The target is AtoC from Bacteroidota bacterium, and the binder is a nanobody; each chain is numbered sequentially as shown.
Target: MLIDDNEIDNFINEKMIEGCAFADTVYVHTGGRSGLEFLQNVARIESAGPELIPGVIFLDINMPMMDGFQFLDEFDKLPEKIKSSTKIVILTTSINPVDLESAEKNKQVVAFMNKPLTREHLDSL
Starting binder: QVQLQESGGGLVQPGGSLRLSCAASGSGISVLTAGWYRQAPGKQREQVATIYTDGSTEYADSVKGRFTISRDNAKNTVYLQMNSLKPEDTAVYYCNAFIRITPTLVLNSWGQGTQVTVSS
Every structure and every effect on binding described here was computed from models, and none has been tested at the bench.

Round 1 joined two replacements on the starting design, Thr33Tyr/Val106Gln. Here's the takeaway for the pair: predicted binding deteriorated sharply, so the starting design remained the running best. Binder Thr33, in CDR1, had rested against target Glu104. Binder Val106, in CDR3, had covered target Ile95 while its backbone paired with that of target Phe112. Neither new side chain could be placed reliably in the model. One plausible reason is that polar glutamine is a poor partner for greasy Ile95, though the pair doesn't show which replacement did the harm.

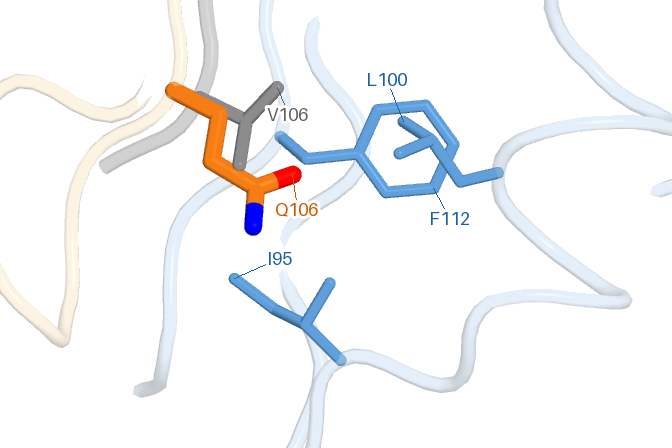
Close-up of Val106Gln, with the old side chain in gray, the new one in orange and target residues Ile95, Leu100 and Phe112 in blue. Each close-up shows one of several predicted models, with close polar atoms joined by dashes; the text goes by what most predictions agree on, which may be fewer bonds.

Round 2 tried Leu105Gly/Val106Ala in CDR3. Re: this pair on this binder, the model expected it to hold the target far more loosely than the running best, and it was set aside. Leu105 had lain against target Met113, next to Val106 with its contact to Ile95. Glycine and alanine offer much less nonpolar surface, which may be why the loop lost its grip; the model gave no dependable position for either residue.

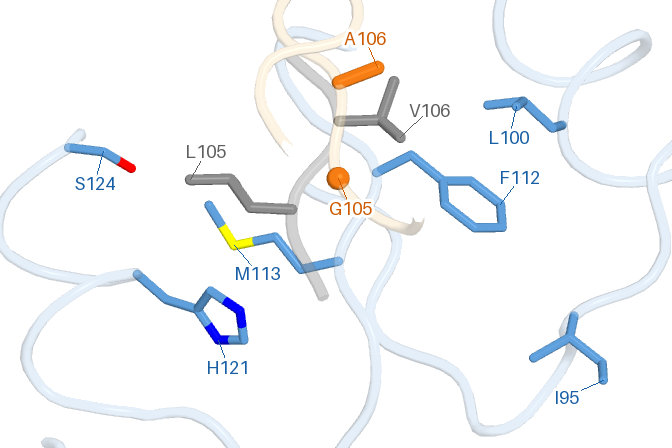
Close-up of Leu105Gly and Val106Ala, with target residues Ile95, Leu100, Phe112, Met113, His121 and Ser124.

Round 3 moved to the start of the same loop with Thr102Ser/Pro103Gly. With this pair in place, the target was predicted to be engaged about as well as by the running best, which stayed unchanged. Binder Thr102 had no lasting contact with the target, and Pro103 only grazed target Asn114. The same was true of serine and glycine, so there was probably little contact here to lose.

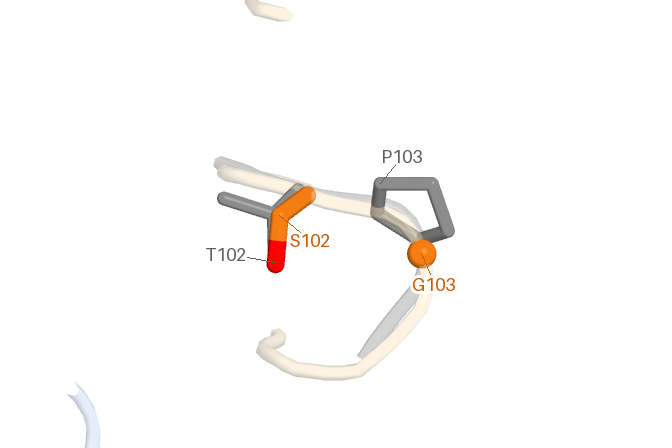
Close-up of Thr102Ser and Pro103Gly, where no target residue is close enough to be drawn.

Round 4 paired Thr33Asn with Thr104Met. Margin note on the two together: probably a worse binder, so the running best stood. Asn33 had only light touches with target Pro97, Leu100, Glu101 and Glu104, where Thr33 had sat firmly on Glu104. In CDR3, Thr104 had bonded to target His121 through both its backbone and its side chain. Met104 kept the backbone bonds to His121 and Asn114 but lost the side-chain one, presumably because methionine has no hydroxyl.

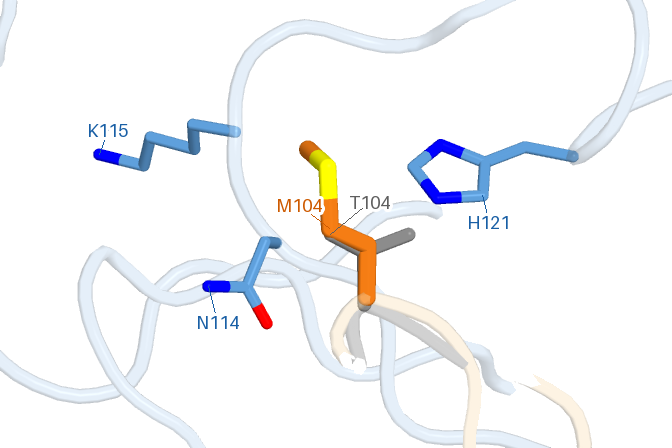
Close-up of Thr104Met, with target residues Asn114, Lys115 and His121.

Round 5 tested Leu105Lys/Leu107Thr, again in CDR3. The takeaway: binding was predicted to deteriorate greatly, and the running best was kept. Leu105 had covered target Met113, while Leu107 had brushed target Val110, Ala111 and Ser124. Neither replacement settled into a trustworthy position. A charged lysine is probably ill suited to the nonpolar surroundings of Met113, but the share owed to each replacement is unknown.

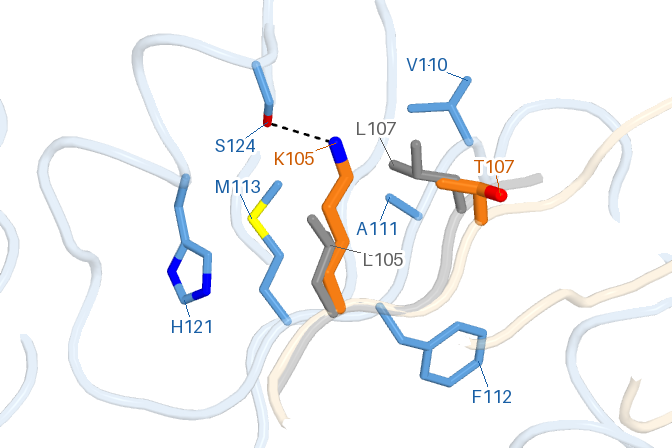
Close-up of Leu105Lys and Leu107Thr, with target residues Val110, Ala111, Phe112, Met113, His121 and Ser124.

Round 6 combined Leu32Thr in CDR1 with Thr104Leu in CDR3. Re: this pair, the model expected looser binding than with the running best, which was retained. Leu32 had touched target Leu100 only lightly, whereas Thr104 had been bonded to His121 and Asn114. Neither new residue was placed with confidence. Leucine cannot replace the hydrogen bond made by threonine's side chain, which may account for part of the loss.

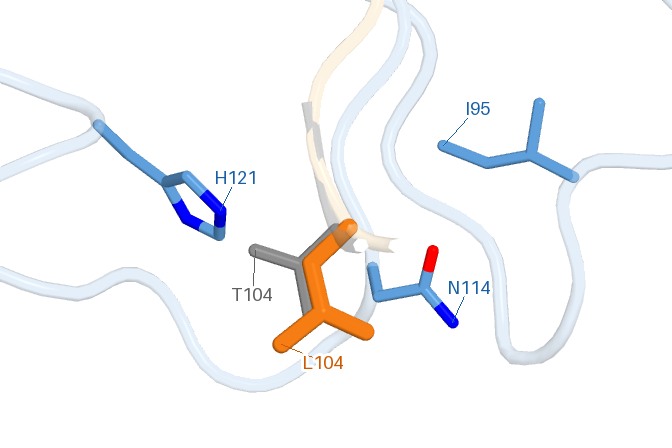
Close-up of Thr104Leu, with target residues Ile95, Asn114 and His121.

Round 7 tried Thr104Ser/Asn108Gln. With both in place, the target was predicted to be engaged about as well as by the running best, so nothing was carried forward. Ser104 kept every bond to target His121 and Asn114. Gln108 kept its side-chain bond to the backbone of target Val109 and its backbone pairing with Val110. Both replacements preserved the original functional group, a hydroxyl and an amide, which likely explains the even result. Leu107 also gained a contact with target Ser124, with no clear benefit.

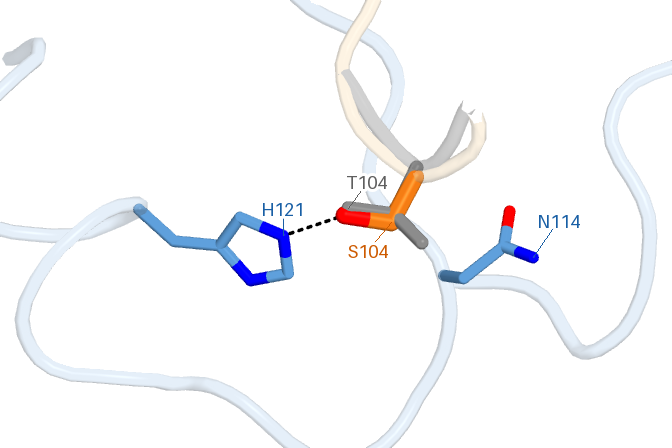
Close-up of Thr104Ser, with target residues Asn114 and His121.

Round 8 put Leu32His together with Thr104Ile. Margin note: probably a worse binder, and the running best held its place. Leu32 had been only a light neighbor of target Leu100, and Thr104 had been bonded to His121 and Asn114. The model could not settle either new side chain. Isoleucine is branched like threonine but has no hydroxyl, so the lost polar contact is again a reasonable suspect.

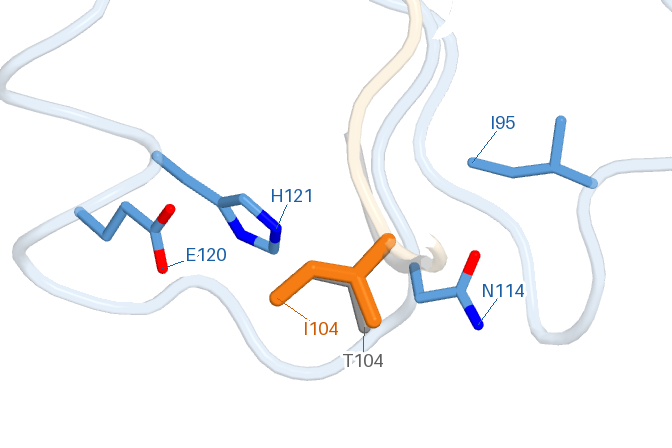
Close-up of Thr104Ile, with target residues Ile95, Asn114, Glu120 and His121.

Round 9 tested Thr33Ile/Ser56Gly. The takeaway: predicted binding improved, and this pair became the running best. Thr33 had met only target Glu104; Ile33 lay against Leu100 and Glu101 as well. The larger nonpolar side chain probably suits Leu100. Position 56, in CDR2, had no steady contact before or after, so the contacts point to Ile33, although Ser56Gly was never tested apart from it.

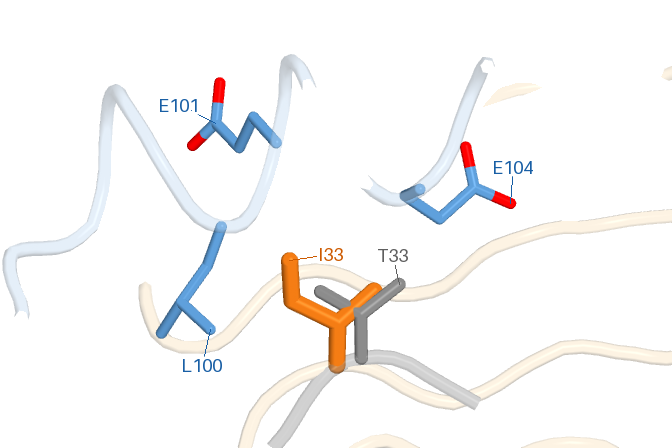
Close-up of Thr33Ile, with target residues Leu100, Glu101 and Glu104.

Round 10 added Phe98Leu/Asn108Arg to that design. Re: this pair, the model expected tighter binding, and it became the new running best. Leu98 kept the contacts of Phe98 with target Leu100, Glu104 and Phe112. Arg108 did more than Asn108: its side chain bonded to the backbones of Ala103, Glu104, Asn106 and Val109, and it also lay against Glu104, whose opposite charge probably helped. Leu105 gained His121 and Leu107 gained Ser124, while binder Asn96 lost its bond to target Lys107.

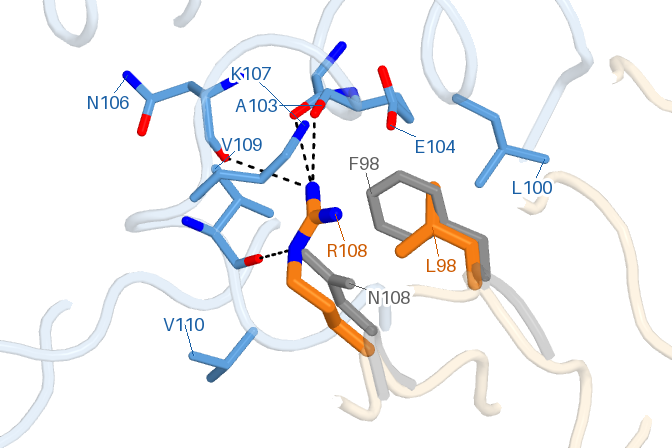
Close-up of Phe98Leu and Asn108Arg, with target residues Leu100, Ala103, Glu104, Asn106, Lys107, Val109 and Val110.

Round 11 tried Arg100Tyr/Val106Ala. With these in place, the target was predicted to be engaged far worse than by the running best, which remained. Tyr100 settled on target Ile95, which Arg100 had merely grazed. Ala106 kept its backbone pairing with Phe112 but gave up side-chain contact with both Ile95 and Phe112, probably because it is too small. Arg108 gained a salt bridge with Glu104, while Tyr37 and Leu98 lost contacts there.

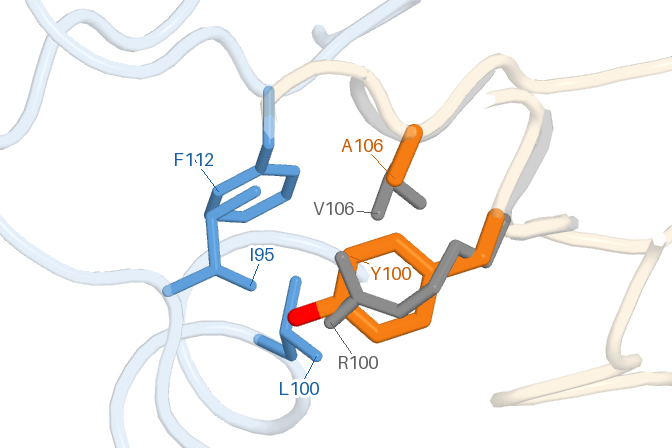
Close-up of Arg100Tyr and Val106Ala, with target residues Ile95, Leu100 and Phe112.

Round 12 paired Leu32Phe with Leu98Ala. Margin note: probably a much worse binder, so the running best stayed. Phe32 made a firmer contact with target Leu100 than Leu32 had. Ala98, however, held none of Leu98's contacts with Leu100, Glu104 and Phe112, and Leu107 lost Ser124. The likeliest reading is that alanine was too short to fill the space, and that Phe32 did not make up for it.

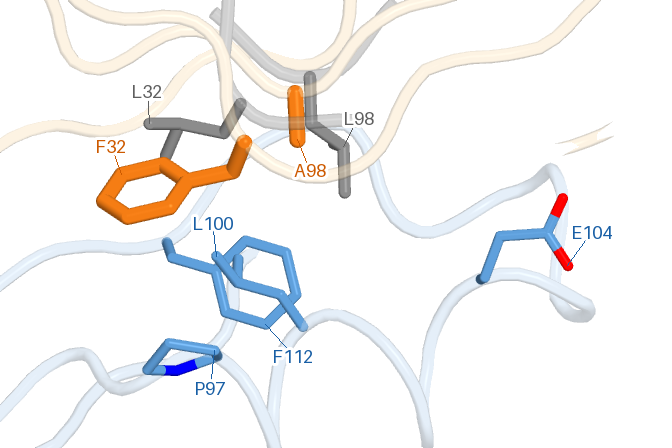
Close-up of Leu32Phe and Leu98Ala, with target residues Pro97, Leu100, Glu104 and Phe112.

Round 13 tested Asp54Ser/Val106Ile. The takeaway: predicted binding improved, and the pair was carried forward as the running best. Asp54, in CDR2, had sat near target Glu101, a like charge; Ser54 removed that likely repulsion without making a steady contact of its own. Ile106 kept Val106's contacts with Ile95 and Phe112. Arg108 gained a salt bridge with Glu104, and Tyr37 lost its bond there. The two replacements cannot be ranked from this result.

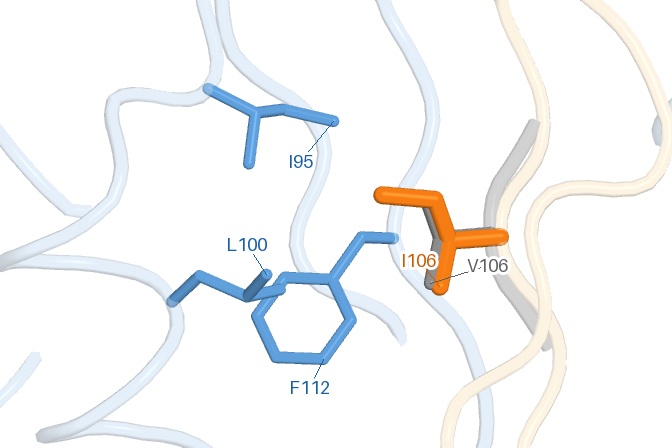
Close-up of Val106Ile, with target residues Ile95, Leu100 and Phe112.

Round 14 tried Thr104Ala/Ile106Leu. Re: this pair, the model expected far looser binding, and the running best was kept. Ala104 lost the side-chain bond to target His121, as expected without a hydroxyl, but kept its backbone bonds. Leu106 held Ile95 and Phe112 and even reached Leu100. Elsewhere, Leu32 lost Leu100, Leu98 lost Glu104, and Arg108 lost its bond to the backbone of Glu104. The contacts don't fully explain so large a drop.

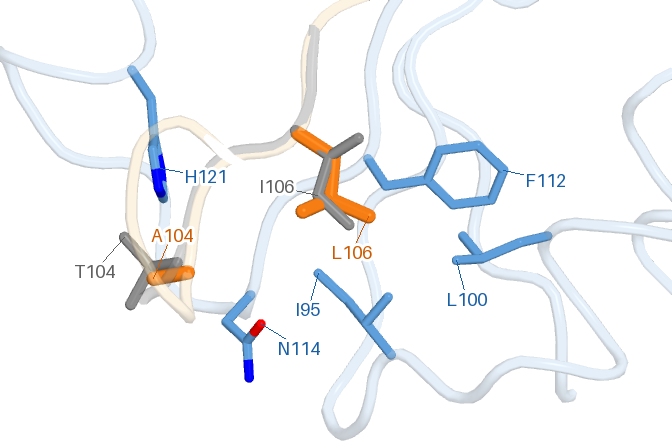
Close-up of Thr104Ala and Ile106Leu, with target residues Ile95, Leu100, Phe112, Asn114 and His121.

Round 15 joined Ile33Arg with Leu105Met. With both in place, the target was predicted to be engaged far worse than by the running best, which again stood. Arg33 kept Glu104 but gave up Leu100 and Glu101, so its opposite charge apparently did not repay the lost nonpolar contact. Met105 kept Met113 and His121. Tyr37 lost its contact with Lys107, Leu98 lost Leu100, and Thr104 lost its backbone bond to His121.

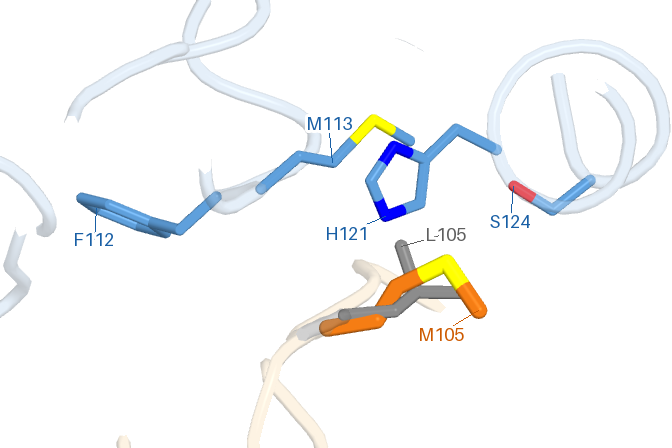
Close-up of Leu105Met, with target residues Phe112, Met113, His121 and Ser124.

The overall best was therefore the design from round 13, carrying Thr33Ile, Asp54Ser, Ser56Gly, Phe98Leu, Val106Ile and Asn108Arg. It was predicted to bind far better than the starting design, with moderate confidence in its modelled interface.
Best binder: QVQLQESGGGLVQPGGSLRLSCAASGSGISVLIAGWYRQAPGKQREQVATIYTSGGTEYADSVKGRFTISRDNAKNTVYLQMNSLKPEDTAVYYCNALIRITPTLILRSWGQGTQVTVSS

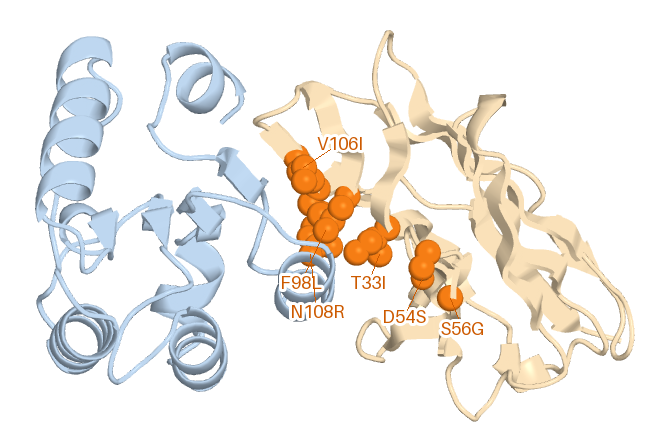
The whole final complex, with the target in pale blue, the binder in pale orange and the side chains that differ from the start shown as orange spheres.

What does this target want from a binder? The predictions favor a nonpolar CDR3 flanked by well-chosen polar contacts. Position 106 faced Ile95 and Phe112 and did best with valine or isoleucine; glutamine, alanine and leucine all appeared in losing pairs. Position 98 worked as phenylalanine or leucine, while alanine lost its contacts. Leucine was the safest choice at 105, since glycine, lysine and methionine each came with a large predicted loss. Position 104 favored a hydroxyl near His121: serine was tolerated beside Asn108Gln, but methionine, leucine, isoleucine and alanine all came with losses. At 33, isoleucine over Leu100 looked better than threonine, and tyrosine, asparagine and arginine fared poorly in their pairs. Arginine at 108 suited Glu104 and the nearby backbone. Avoid a negative charge at 54, close to Glu101, though that lesson rests on one paired result. Positions 102 and 103 seemed tolerant. Because replacements always came in pairs, each of these lessons is a lead to be tested singly.